User: The target is a C-type lectin domain-containing protein from Anabantiformes.

Target sequence: MASGLHFIVVLCLTSGLWFGADANCIIRHAHPSWPQFGGKSFQFFNNPLTWSEAERFCISVGGHLAALESPATYHFIRQVIFRATNANPTTWVGGTDGPNEGAWLWIGGPRFAFINWGPGEPNGGRAENCIEINLRGLDYVNDADCNLRRPFVCVRRHH

Starting minibinder: QSSEEYKIRVILLILDFGGKNKDKLNEKLSKKEFRKLFKEAVKKNLSDEEIEKRLKEIYKKSQ

Reply: All structures and binding effects discussed here are computed, not measured.

User: Does the binder edit G18→R hurt binding?

Reply: No, it is predicted to help. G18, in the binder's first helix, has no lasting target contact. Arginine hydrogen-bonds to the backbone of target G98 and forms a salt bridge with target E101, so a long, positive side chain seems to suit this acidic patch. This variant becomes the template, the best design so far, on which further edits are made.

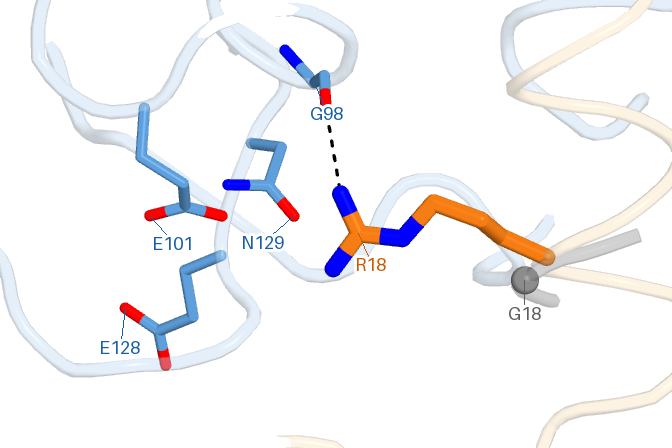
G18→R beside target G98, E101, E128 and N129, with the old residue gray, the new one orange and the target's residues blue. Here and below, any dashes link polar atoms that lie close in one sampled model; the text goes by what most predictions agree on, which may be fewer bonds.

User: Is E27→Q better, worse, or the same as the template for binding?

Reply: Worse, by prediction. E27, in the binder's second helix, rests against target A127, despite the like charge of target E101 nearby. Glutamine holds no contact, and the binder shifts, losing first-helix contacts with target G98 and P99. The acid may help position the binder, and it stays.

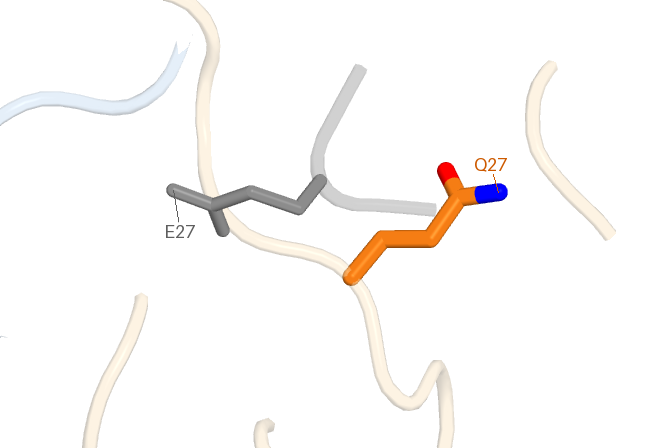
E27→Q, with the old binder overlaid on the new pose and no target residue close enough to draw.

User: Rate D16→N, R18→D, K22→Q and K31→R together as positive, negative, or null for affinity.

Reply: Strongly negative in the prediction, with no reliable placement of the binder. In the template, D16, R18 and K22 pair with target R56, E101 and D145, respectively, and binder K31 touches E101. Losing complementary charges is a plausible cause, but no edit can be singled out. None is kept.

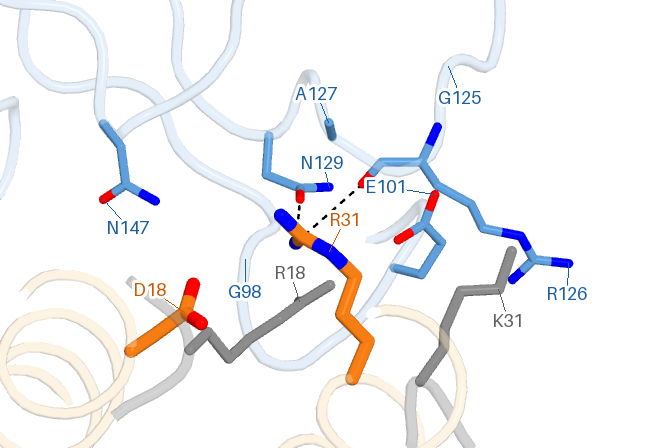
K31→R and R18→D, with target residues including G98, E101 and R126.

User: State how I8→T alters the interaction with the target.

Reply: The modelled interaction is enhanced. Both side chains lie against target I107 from the first helix. Elsewhere, binder E4 gains a hydrogen bond to the backbone of target G109, and binder E27 a salt bridge with target R126. Perhaps the smaller threonine lets the helix settle more favorably. T8 joins the template.

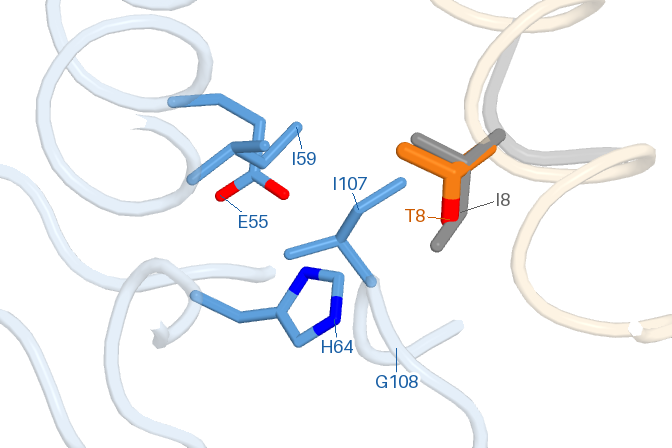
I8→T among target E55, I59, H64, I107 and G108.

User: Does the K32→E variant bind more tightly than the template?

Reply: No, it is expected to bind about as tightly. Neither residue at this second-helix position engages the target, which may explain why charge reversal is tolerated. New hydrogen bonds from binder G19 to target N147 and binder R35 to target E101 bring no clear benefit. The template keeps K32.

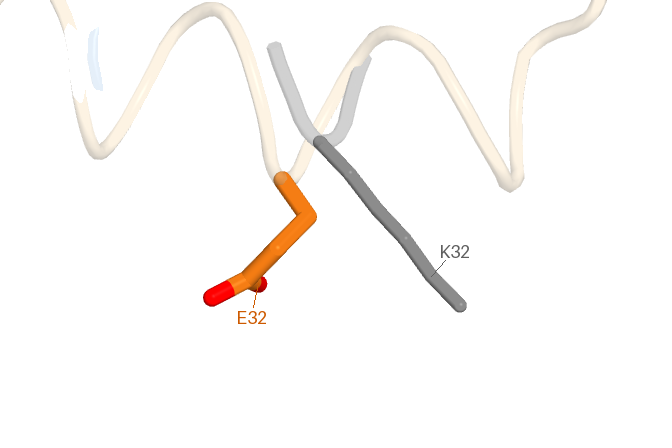
K32→E, with no target residue within drawing distance.

User: Does R18→N hurt binding?

Reply: Yes, it hurts predicted binding. Asparagine hydrogen-bonds to target E128 but gives up arginine's links to target G98 and E101, while binder E4, I14 and L15 also lose contacts. A short, neutral side chain apparently cannot replace the salt bridge. R18 stays.

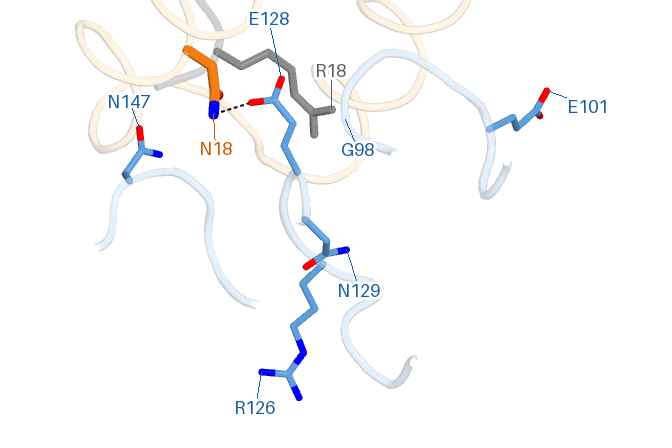
R18→N, with target residues including G98, E101 and E128.

User: Is E27→R better, worse, or the same as the template?

Reply: Far worse, by prediction. Binder E27 pairs with target R126, whereas arginine finds no stable partner and may be repelled. The binder moves, and its I14 and L15 leave target P99 and G98; new contacts around target E128 and D145 do not appear to compensate. As with glutamine, removing the acid shifts the pose. E27 stays.

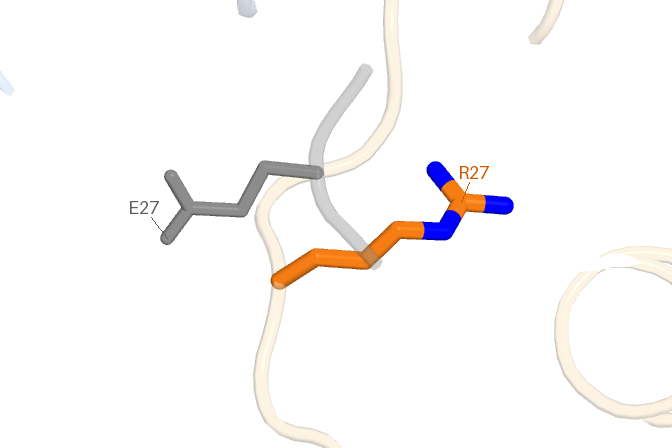
E27→R, with the old binder overlaid on the new pose and no target residue near enough to show.

User: Rate K22→R as positive, negative, or null for affinity.

Reply: Most likely null, as computed. This binder loop position keeps its salt bridge with target D145, suggesting either positive side chain serves. Binder R18 switches from target E101 to E128, and binder I14 loses target P99, with little net effect. The template is unchanged.

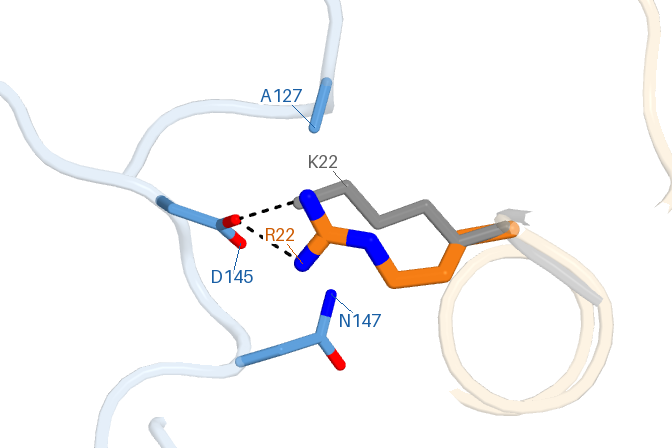
K22→R beside target A127, D145 and N147.

User: State how E4→P, L12→D, L13→F and K22→R together alter the interaction.

Reply: The predicted interaction is greatly diminished, and no dependable pose emerges. In the template, L12 lies across target S52, E55 and R56, binder E4 bonds to target G109, and binder L13 has no regular partner. Aspartate could repel E55, and proline could disturb the first helix. K22→R is tolerated alone, but the other effects cannot be separated. All are dropped.

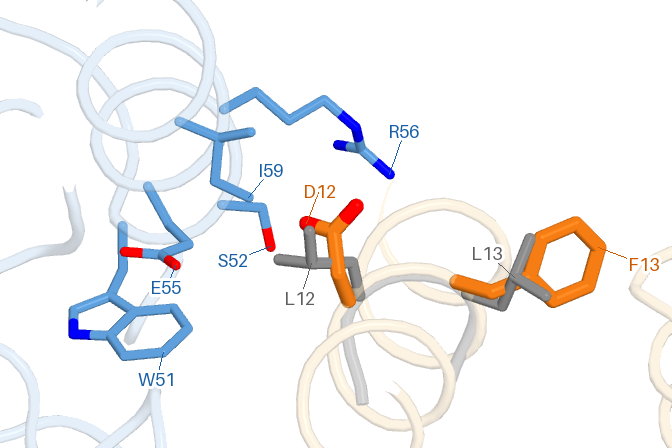
L12→D and L13→F overlaid on the template's pose, with target W51, S52, E55, R56 and I59.

User: Does a variant with S3→P, D23→G, N45→G and K56→E bind more tightly?

Reply: Yes, more tightly, according to the prediction. Binder position 3 is in the first helix, 23 and 45 are in loops, and 56 is in the third helix. None consistently touches the target before or after, and binder E27 loses its salt bridge with target R126, so the contacts do not explain the gain. Proline near a helix start and glycine in turns might favor the fold. All four enter the template.

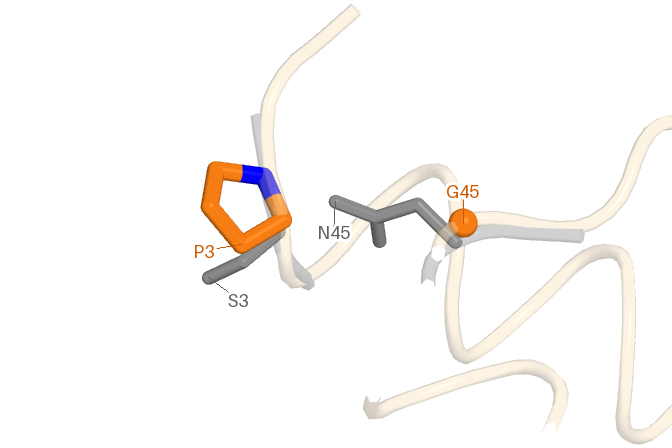
S3→P and N45→G, with no target residue close enough to draw.

User: Do E4→H, L12→I, R18→K and K31→D together hurt binding?

Reply: Yes, modelled binding weakens. Histidine trades target G109 for H64 while staying on G108, and isoleucine loses target S52. Lysine keeps the hydrogen bond to target G98 but not the salt bridge with E101. Aspartate pairs with target R126 but puts negative charge beside E101. Leaving that target glutamate without its positive partners may matter, though this trial isolates no edit. The template stands.

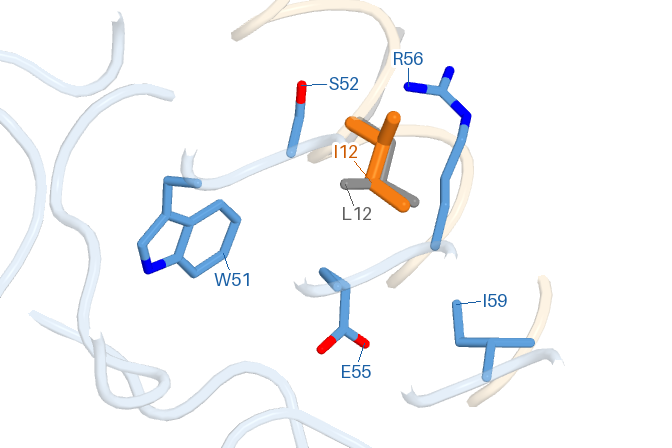
L12→I beside target W51, S52, E55, R56 and I59.

User: Is I11→F better, worse, or the same?

Reply: Far worse for computed binding. From the first helix, binder I11 nestles against target P99, L105 and I107. Phenylalanine leaves L105 and reaches target W51, T96 and G98, while binder E4, I14 and L15 lose contacts. The bulky ring probably makes room at its neighbors' expense. I11 stays.

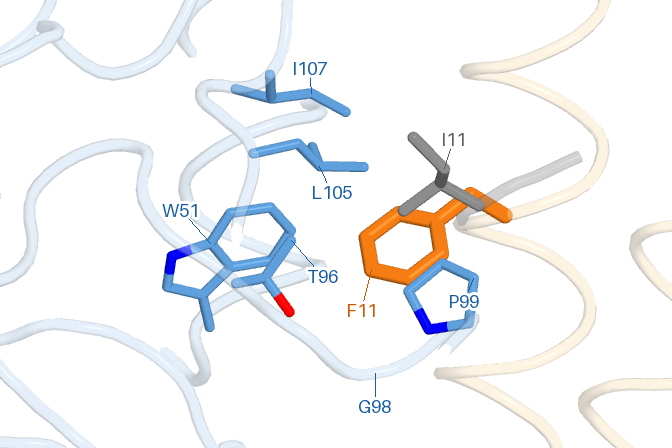
I11→F among target W51, T96, G98, P99, L105 and I107.

User: Rate L12→Y, L15→Y, K22→I and F38→Y together for affinity.

Reply: Strongly negative, as predicted, and the binder's placement is uncertain. In the template, L12 meets the target helix around E55, L15 meets target W51 and G98, and second-helix F38 meets target P99. Tyrosines may crowd these spots, and isoleucine cannot replace lysine's salt bridge with target D145. Any of these could contribute, and none is kept.

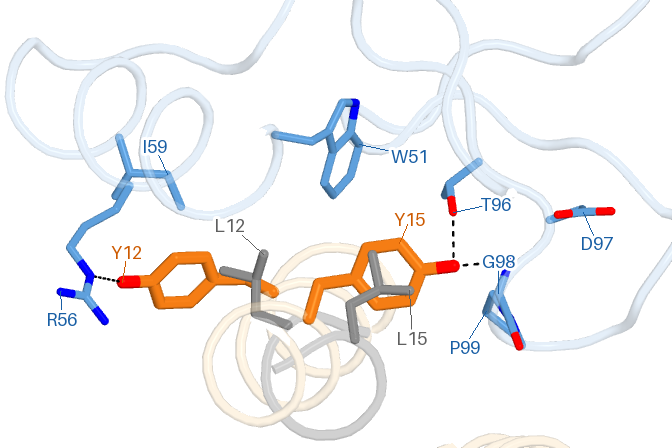
L15→Y and L12→Y, with target residues including W51, R56, G98 and P99.

User: State how R35→K alters the interaction.

Reply: It leaves the predicted interaction essentially unaltered. Both residues lean on target N100 from the second helix, and lysine adds a backbone-to-backbone hydrogen bond with target P99. Either long, positive side chain seems adequate. The template retains R35.

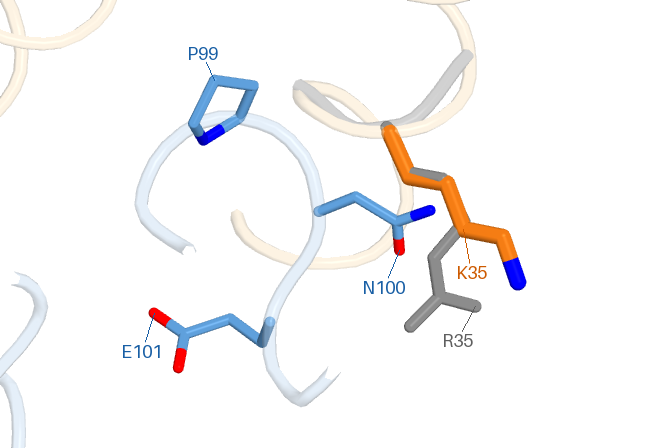
R35→K beside target P99, N100 and E101.

User: Does the I14→R variant bind more tightly?

Reply: No, it is expected to bind far less tightly, with no trustworthy pose. Binder I14, in the first helix, sits against target P99, as do binder I11 and F38. A long, charged side chain probably fits poorly in this nonpolar cluster. I14 stays.

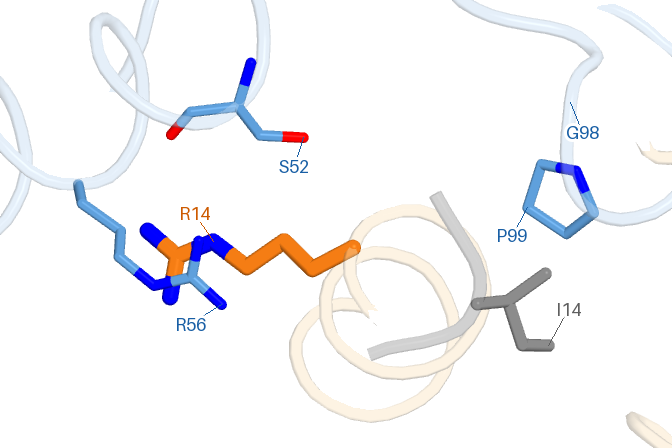
I14→R overlaid on the template's pose, with target S52, R56, G98 and P99.

User: Do I11→T, D16→F, R35→K and K39→N together hurt binding?

Reply: Yes, predicted binding suffers badly. Threonine loses target L105, and phenylalanine only grazes target S52 and R56, where aspartate makes a hydrogen bond and a salt bridge. Binder position 35 still touches target N100, and 39 still just brushes it. Binder E4 and L12 also lose contacts. The edits at 11 and 16 are plausible causes, though neither is isolated. The template stands.

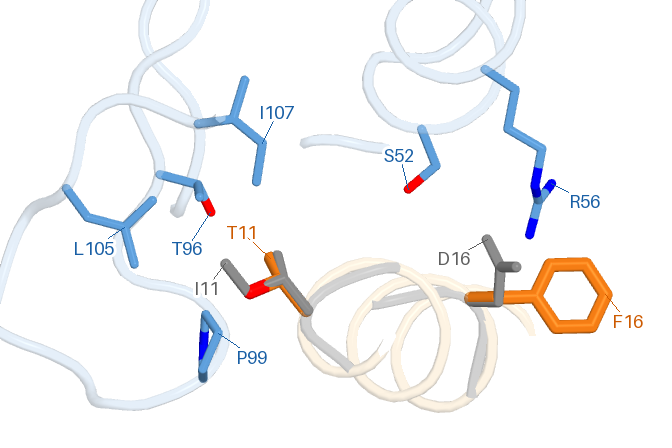
I11→T and D16→F with target S52, R56, T96, P99, L105 and I107.

User: Is D16→N alone better, worse, or the same?

Reply: Far worse, by prediction. Asparagine is similar in size but neutral, and this first-helix position loses both its hydrogen bond to target S52 and its salt bridge with target R56. Binder R18 also loses its bridge to target E101, although binder K28 gains one with target D97. The negative charge appears important, and D16 stays.

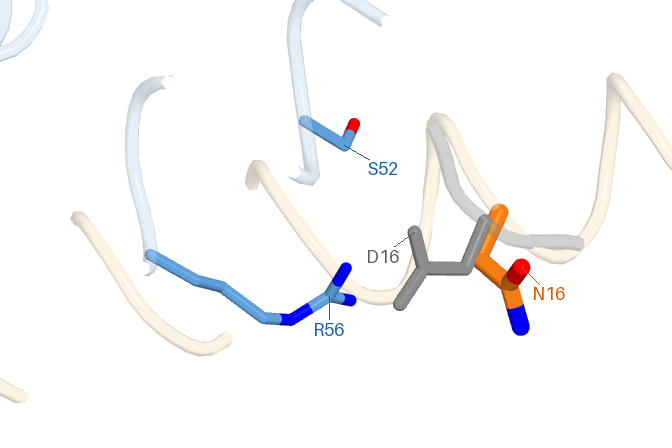
D16→N beside target S52 and R56.

User: Which design is best overall, and what does this target want?

Reply: The best carries S3→P, I8→T, G18→R, D23→G, N45→G and K56→E, and its predicted binding is far better than the starting design's.

Final sequence: QSPEEYKTRVILLILDFRGKNKGKLNEKLSKKEFRKLFKEAVKKGLSDEEIEKRLEEIYKKSQ

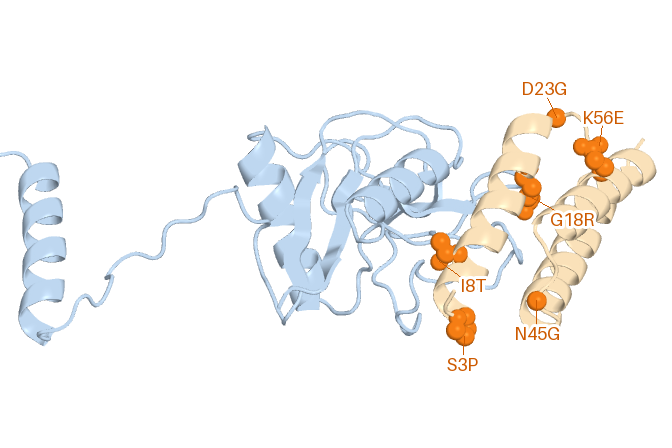
The final complex, with the target pale blue, the binder pale orange and side chains that differ from the start as orange spheres.

The predictions favor a nonpolar center: binder I11, I14 and F38 around target P99, L15 against target W51 and G98, and L12 along the target helix at E55. At the edge, they prefer threonine to isoleucine at binder position 8, beside target I107, with binder E4 reaching target G109.

Around that center, they favor matched charges: binder D16 facing target R56, E27 near target R126, R18 and K31 toward target E101, and lysine or arginine at 22 for target D145. Either also suits position 35, against target N100. They disfavor a bulky ring at binder position 11, arginine at 14, a short neutral residue at 18, and removal of the acid at 16 or 27.